User: How does this nanobody sit on its target, the cobalamin biosynthesis protein CbiX from Gammaproteobacteria?

Target: MKSLLLIAHGSRRELSNQEVRQLTDQLRIQAGTEFKQVSCAFLELAEPSIEAEIDHCVQQGCSELFILPYFLSAGRHVSEDIPQAIARKQADYPDLRVVVLPYLGASPQLVQVLLHQLNDS

Starting nanobody: QVQLQESGGGLVQAGGSLRLSCAASGNTFGIIYMGWYRQAPGKEREFVAAILSNGYTNYADSVKGRFTISRDNAKNTVYLQMNSLKPEDTAVYYCASEFNRYWGQGTQVTVSS

Advisor: With each chain numbered sequentially, it covers a target helix and the following loop and strand. The binder's Ile32, Tyr33, Leu52 and Tyr56 lie against the helix at Pro83, Gln84 and Ala87. Its framework Tyr37 and Phe47 meet the target's Gln90, Ala91 and Pro94. In CDR3, Phe99 bridges helix and strand, pairing backbones with the target's Val98. All structures and binding effects here are computed, not measured, and may be mistaken.

User: What does swapping the binder's Arg101 to Asn do?

Advisor: Predicted affinity is much higher, and this mutant becomes the incumbent, the design to beat. In CDR3, Arg101 rests on the target's Val99, whereas Asn lies against Arg97 and hydrogen-bonds to the Val98 backbone. A short amide probably suits the strand's edge, and it removes a positive charge near Arg97.

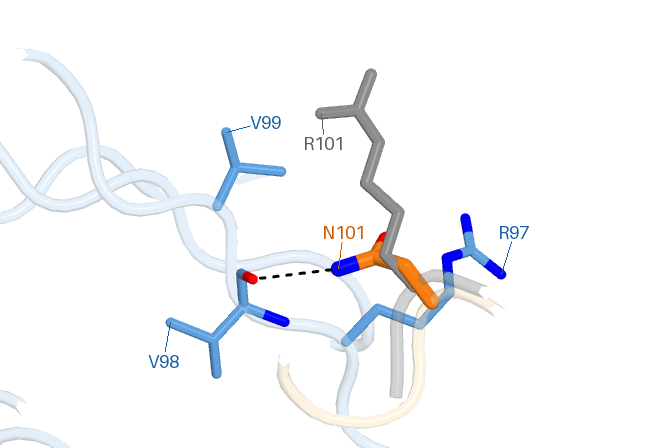
Arg101 to Asn, old side chain gray and new orange, with the target's Arg97, Val98 and Val99 in blue. These views use one predicted model apiece and draw its polar contacts as dashes; the text goes by what most predictions agree on, which may be fewer bonds.

User: And Tyr56 to Trp, in CDR2?

Advisor: The swap is predicted to improve binding and joins the incumbent. Tyr reaches only the target's Gln84, while Trp also covers Ala87 and Arg88. The broader ring seems able to span a turn of the helix.

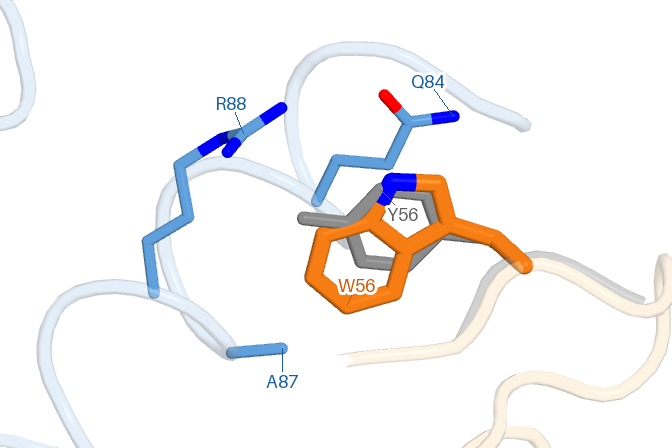
Tyr56 to Trp beside the target's Gln84, Ala87 and Arg88.

User: What about its neighbor, Thr57 to Ile?

Advisor: Predicted affinity is about the same, so Thr stays. Neither side chain makes lasting contact with the target.

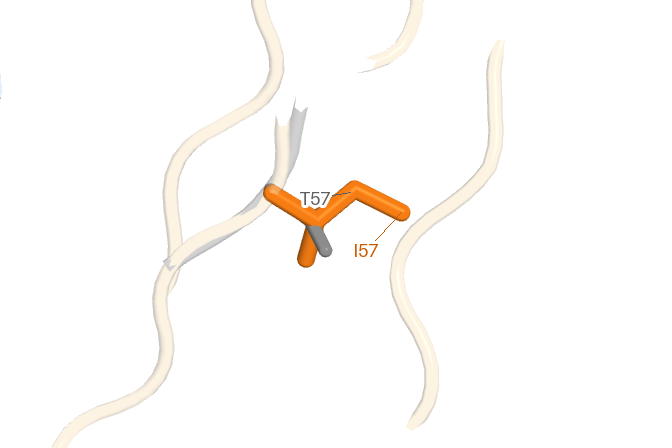
Thr57 to Ile, with no target residue near enough to draw.

User: How does Asn100 to Leu fare in CDR3?

Advisor: The modelled interface deteriorates sharply, with no reliable placement of the binder. Asn100 sits against the target's Gln90 and hydrogen-bonds to the Pro94 backbone. Leu's side chain cannot make that bond, which may matter in this design.

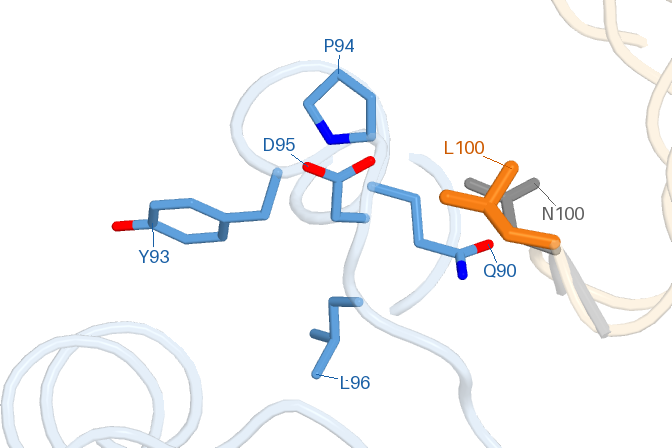
Asn100 to Leu, overlaid on the earlier pose, near the target's Gln90 and Pro94.

User: Suppose Tyr33 goes to His in CDR1, and Leu52 to Phe in CDR2?

Advisor: Together they are predicted to impair binding severely, and the pose becomes uncertain. In the incumbent, Tyr33 covers the target's Ala87, and Leu52 fits against Pro83 and Gln84. Both helix contacts change shape at once, so this mutant cannot assign blame.

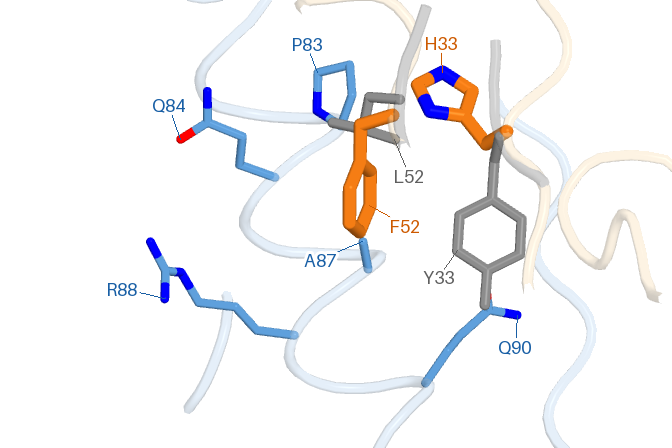
Tyr33 to His and Leu52 to Phe, overlaid on the earlier pose, by the target's Pro83, Gln84 and Ala87.

User: What of Asn54 to Ser in CDR2, with Glu98 to Gln in CDR3?

Advisor: The modelled interface is essentially unchanged, and neither swap is kept. Ser loses Asn54's faint touch on the target's Glu80 and Gln84, and Gln, like Glu, only grazes the target's Val98. Both positions look peripheral.

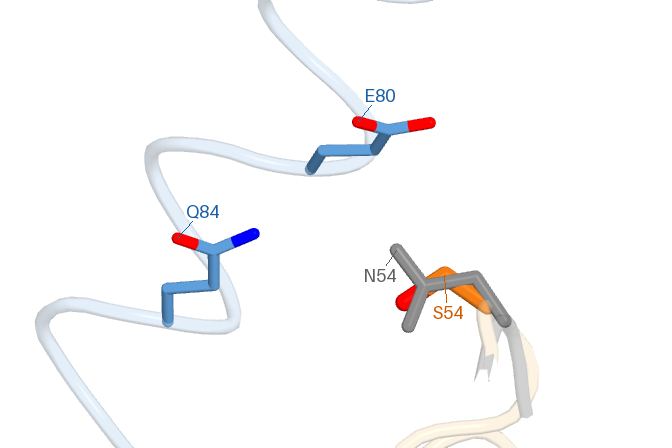
Asn54 to Ser near the target's Glu80 and Gln84.

User: And Trp56 to His with Asn100 to Gln?

Advisor: Predicted affinity is far lower. His keeps the target's Gln84 but gives up Ala87 and Arg88. Gln100 hydrogen-bonds to the target's Gln90, Leu96 and Val98 instead of Pro94, while the binder's Tyr37 slips off Pro94 and Phe99 loses its bond to Gln90. The new bonds apparently fail to repay these losses, though the swaps' shares are unclear.

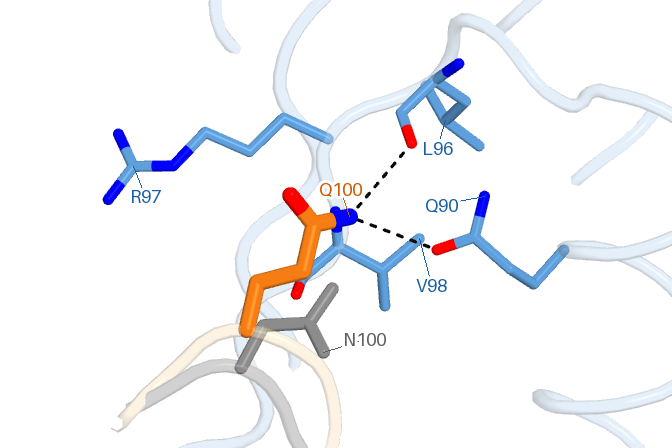
Asn100 to Gln, with the old binder overlaid on the new pose, beside the target's Gln90, Leu96, Arg97 and Val98.

User: What happens with Asn100 to Gly?

Advisor: It is predicted to impair binding. Gly merely brushes the target's Gln90 and Arg97, and the bond to Pro94 is gone. The binder's Phe99 gains contact with Ala87, but that seems not to make up for the missing side chain.

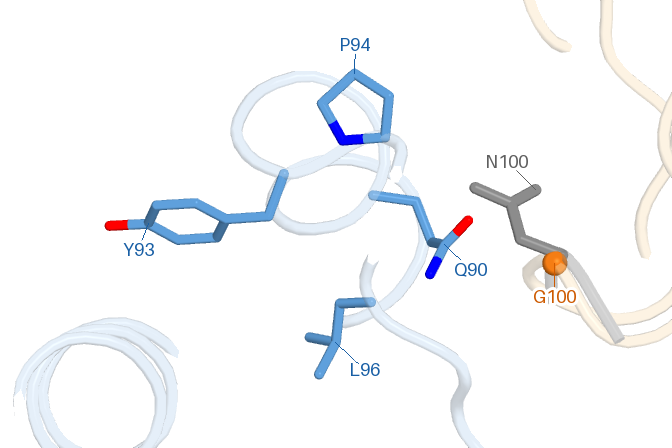
Asn100 to Gly near the target's Gln90 and Pro94.

User: And Asn100 to Ser?

Advisor: The modelled interface deteriorates. Ser keeps the bond to the target's Pro94 backbone and adds one to Gln90, but the binder's Phe99 loses its packing and hydrogen bond with Gln90 while picking up Ala87. Preserving the Pro94 bond is apparently not enough.

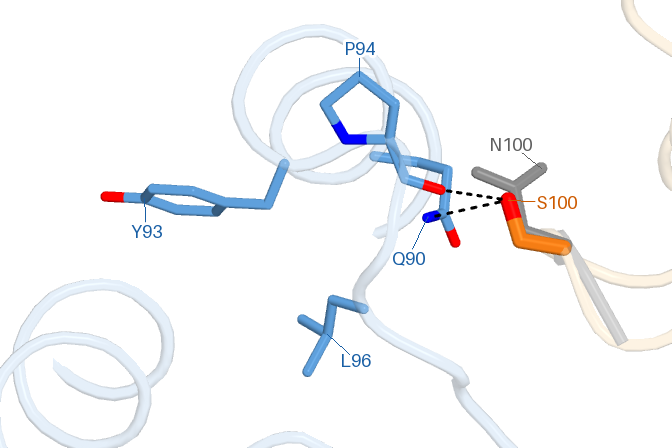
Asn100 to Ser near the target's Gln90 and Pro94.

User: How about Tyr33 to Lys with Asn100 to Phe?

Advisor: Predicted affinity is drastically lower, and no trustworthy pose emerges. A flexible, charged chain replaces the ring on the target's Ala87, and a bulky ring replaces the amide by Gln90 and Pro94. Either could be responsible.

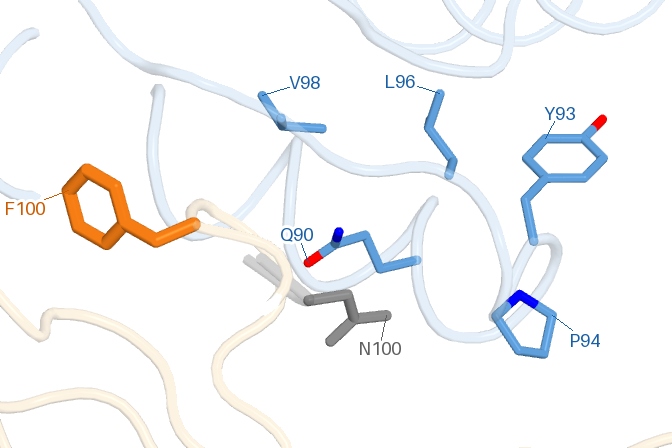
Asn100 to Phe, overlaid on the earlier pose, by the target's Gln90 and Pro94.

User: What does Trp56 to Tyr with Asn101 to Leu give?

Advisor: The pair is predicted to impair binding greatly, leaving the binder's position unresolved. Tyr56 presumably surrenders the target's Ala87 and Arg88, but it already works alongside Asn101 in the first mutant. That points to Leu101, whose side chain cannot hydrogen-bond to the Val98 backbone.

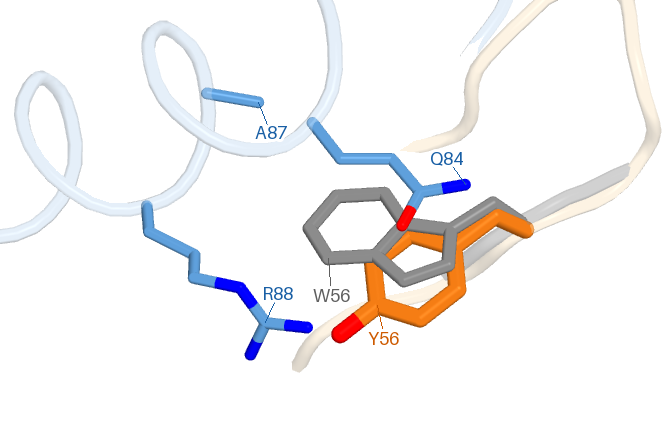
Trp56 to Tyr, overlaid on the earlier pose, by the target's Gln84, Ala87 and Arg88.

User: And Asn54 to Lys?

Advisor: Predicted affinity hardly moves, so Asn stays. Lys reaches the target's Glu80, which Asn only skims, but opposite charges at an exposed rim often gain little because water competes for both.

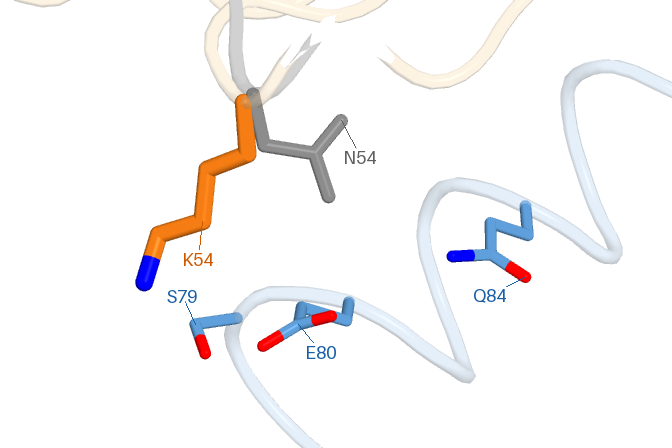
Asn54 to Lys near the target's Ser79, Glu80 and Gln84.

User: What does Leu52 to Phe do alone?

Advisor: The modelled interface deteriorates badly, with no dependable pose. Leu fits against the target's Pro83 and Gln84, where a rigid ring may be too large. This swap alone could account for the earlier result with His33.

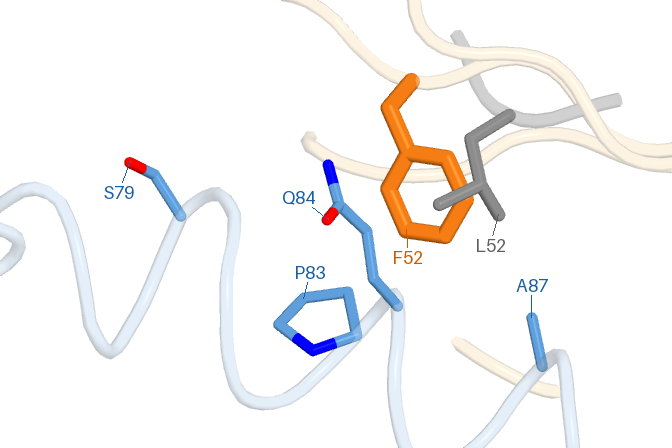
Leu52 to Phe beside the target's Pro83, Gln84 and Ala87.

User: And Asn100 to Tyr?

Advisor: Predicted affinity is much lower, and the binder finds no convincing placement. As with Phe, a ring may crowd the space Asn occupies between the target's Gln90 and Pro94.

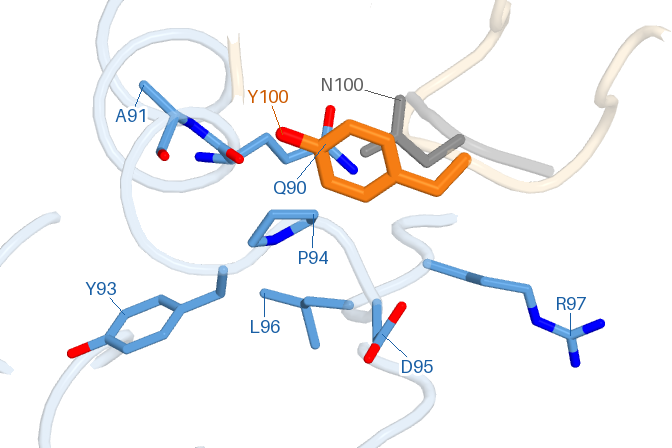
Asn100 to Tyr, overlaid on the earlier pose, near the target's Gln90, Pro94 and Arg97.

User: What about Asn58 to Leu in CDR2, together with Asn100 to Leu?

Advisor: The pair is predicted to improve binding, and this mutant becomes the incumbent. Asn58 only grazes the target's Arg88 and Ala91, whereas Leu58 settles against Arg88. Leu100 trades the Pro94 hydrogen bond for packing on Gln90, Pro94 and Arg97. Since Leu100 alone fares so poorly, Leu58 may steady a pose in which it fits, though the contacts don't show how. Leu58 has no mutant of its own.

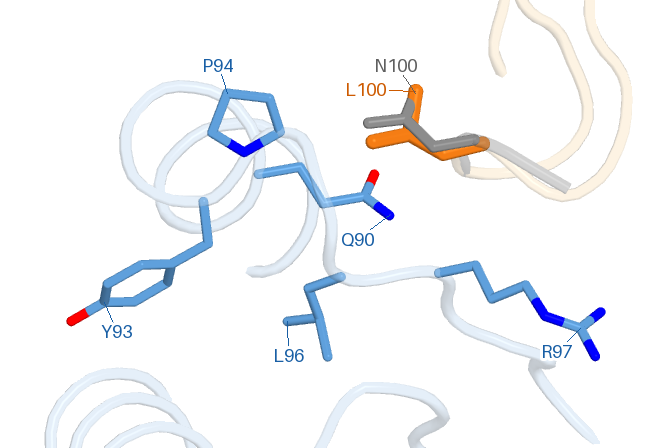
Asn100 to Leu among the target's Gln90, Pro94 and Arg97.

User: How does Asn101 to Met compare?

Advisor: The modelled interface deteriorates steeply. Asn now hydrogen-bonds to the target's Arg97 as well as the Val98 backbone. Met loses those bonds and rests on Val99, as the original Arg does. The binder's Leu100 also leaves Arg97, and a new salt bridge from its Arg45 to the target's Asp95 does not compensate. The short amide again looks important.

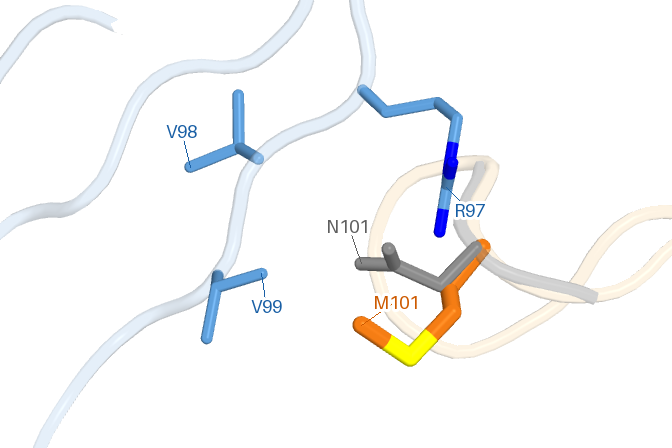
Asn101 to Met by the target's Arg97, Val98 and Val99.

User: And Asn54 to Ser with Leu58 to Glu?

Advisor: Predicted affinity is far lower, with the pose left in doubt. Ser54 appears harmless in an earlier pair, so suspicion falls on Glu58. Although Glu could attract the target's Arg88, it removes Leu's nonpolar contact there, which Leu100 may depend on.

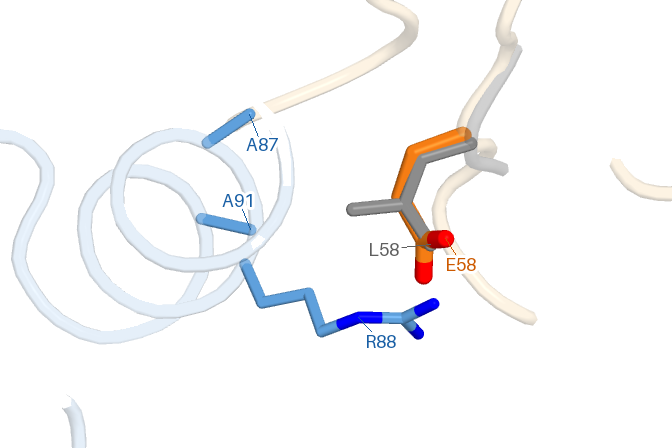
Leu58 to Glu near the target's Ala87, Arg88 and Ala91.

User: What about Trp56 to Leu?

Advisor: It is predicted to impair binding strongly. Leu holds the target's Gln84 but not Ala87 or Arg88, even though the binder's Leu58 now touches Ala87. Hydrophobicity without Trp's broad face seems insufficient.

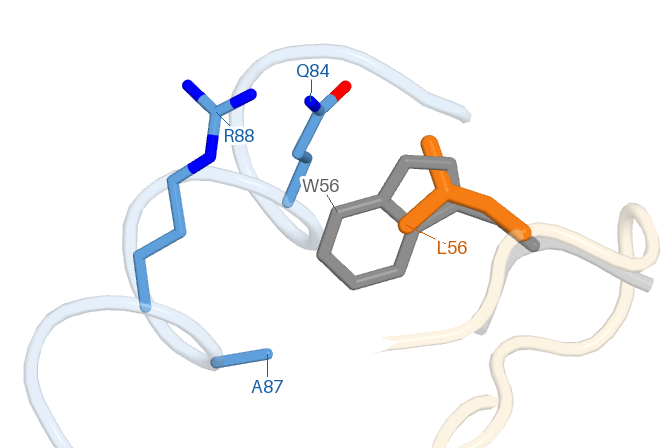
Trp56 to Leu beside the target's Gln84, Ala87 and Arg88.

User: Which design comes out best, and what does this target want?

Advisor: The best carries Tyr56 to Trp, Asn58 to Leu, Asn100 to Leu and Arg101 to Asn. Its predicted affinity is far higher than the starting design's, and its pose is modelled with confidence.

Final nanobody: QVQLQESGGGLVQAGGSLRLSCAASGNTFGIIYMGWYRQAPGKEREFVAAILSNGWTLYADSVKGRFTISRDNAKNTVYLQMNSLKPEDTAVYYCASEFLNYWGQGTQVTVSS

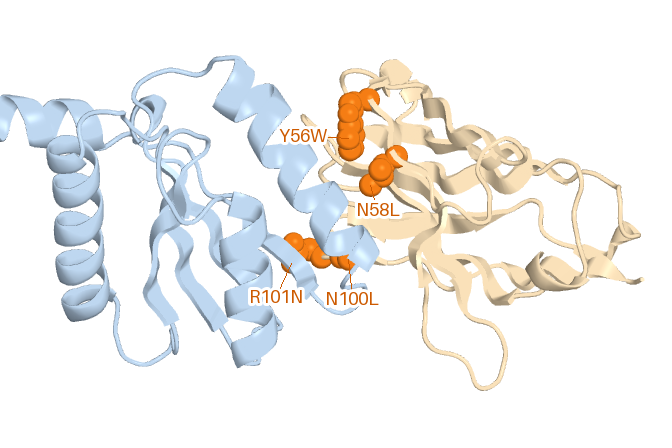
The final complex, with the target pale blue, the binder pale orange and the changed side chains as orange spheres.

Along the target's helix, the predictions favor broad, mostly nonpolar cover: the binder's Trp56 across Gln84, Ala87 and Arg88, Leu58 on Arg88, and a compact Leu52 on Pro83 and Gln84. At the strand, they favor a short amide at binder position 101, bonding to Arg97 and the Val98 backbone. Position 100 prefers a medium-sized side chain, either Asn or, when Leu58 accompanies it, Leu.

The binder's Ile32, Tyr33, Tyr37, Phe47 and Phe99 also carry the interface, though none is varied alone, while positions 54, 57 and 98 seem indifferent to the swaps tried. The predictions argue against Phe at 52, smaller residues at 56, rings or tiny side chains at 100, long or nonpolar ones at 101, and probably Glu at 58.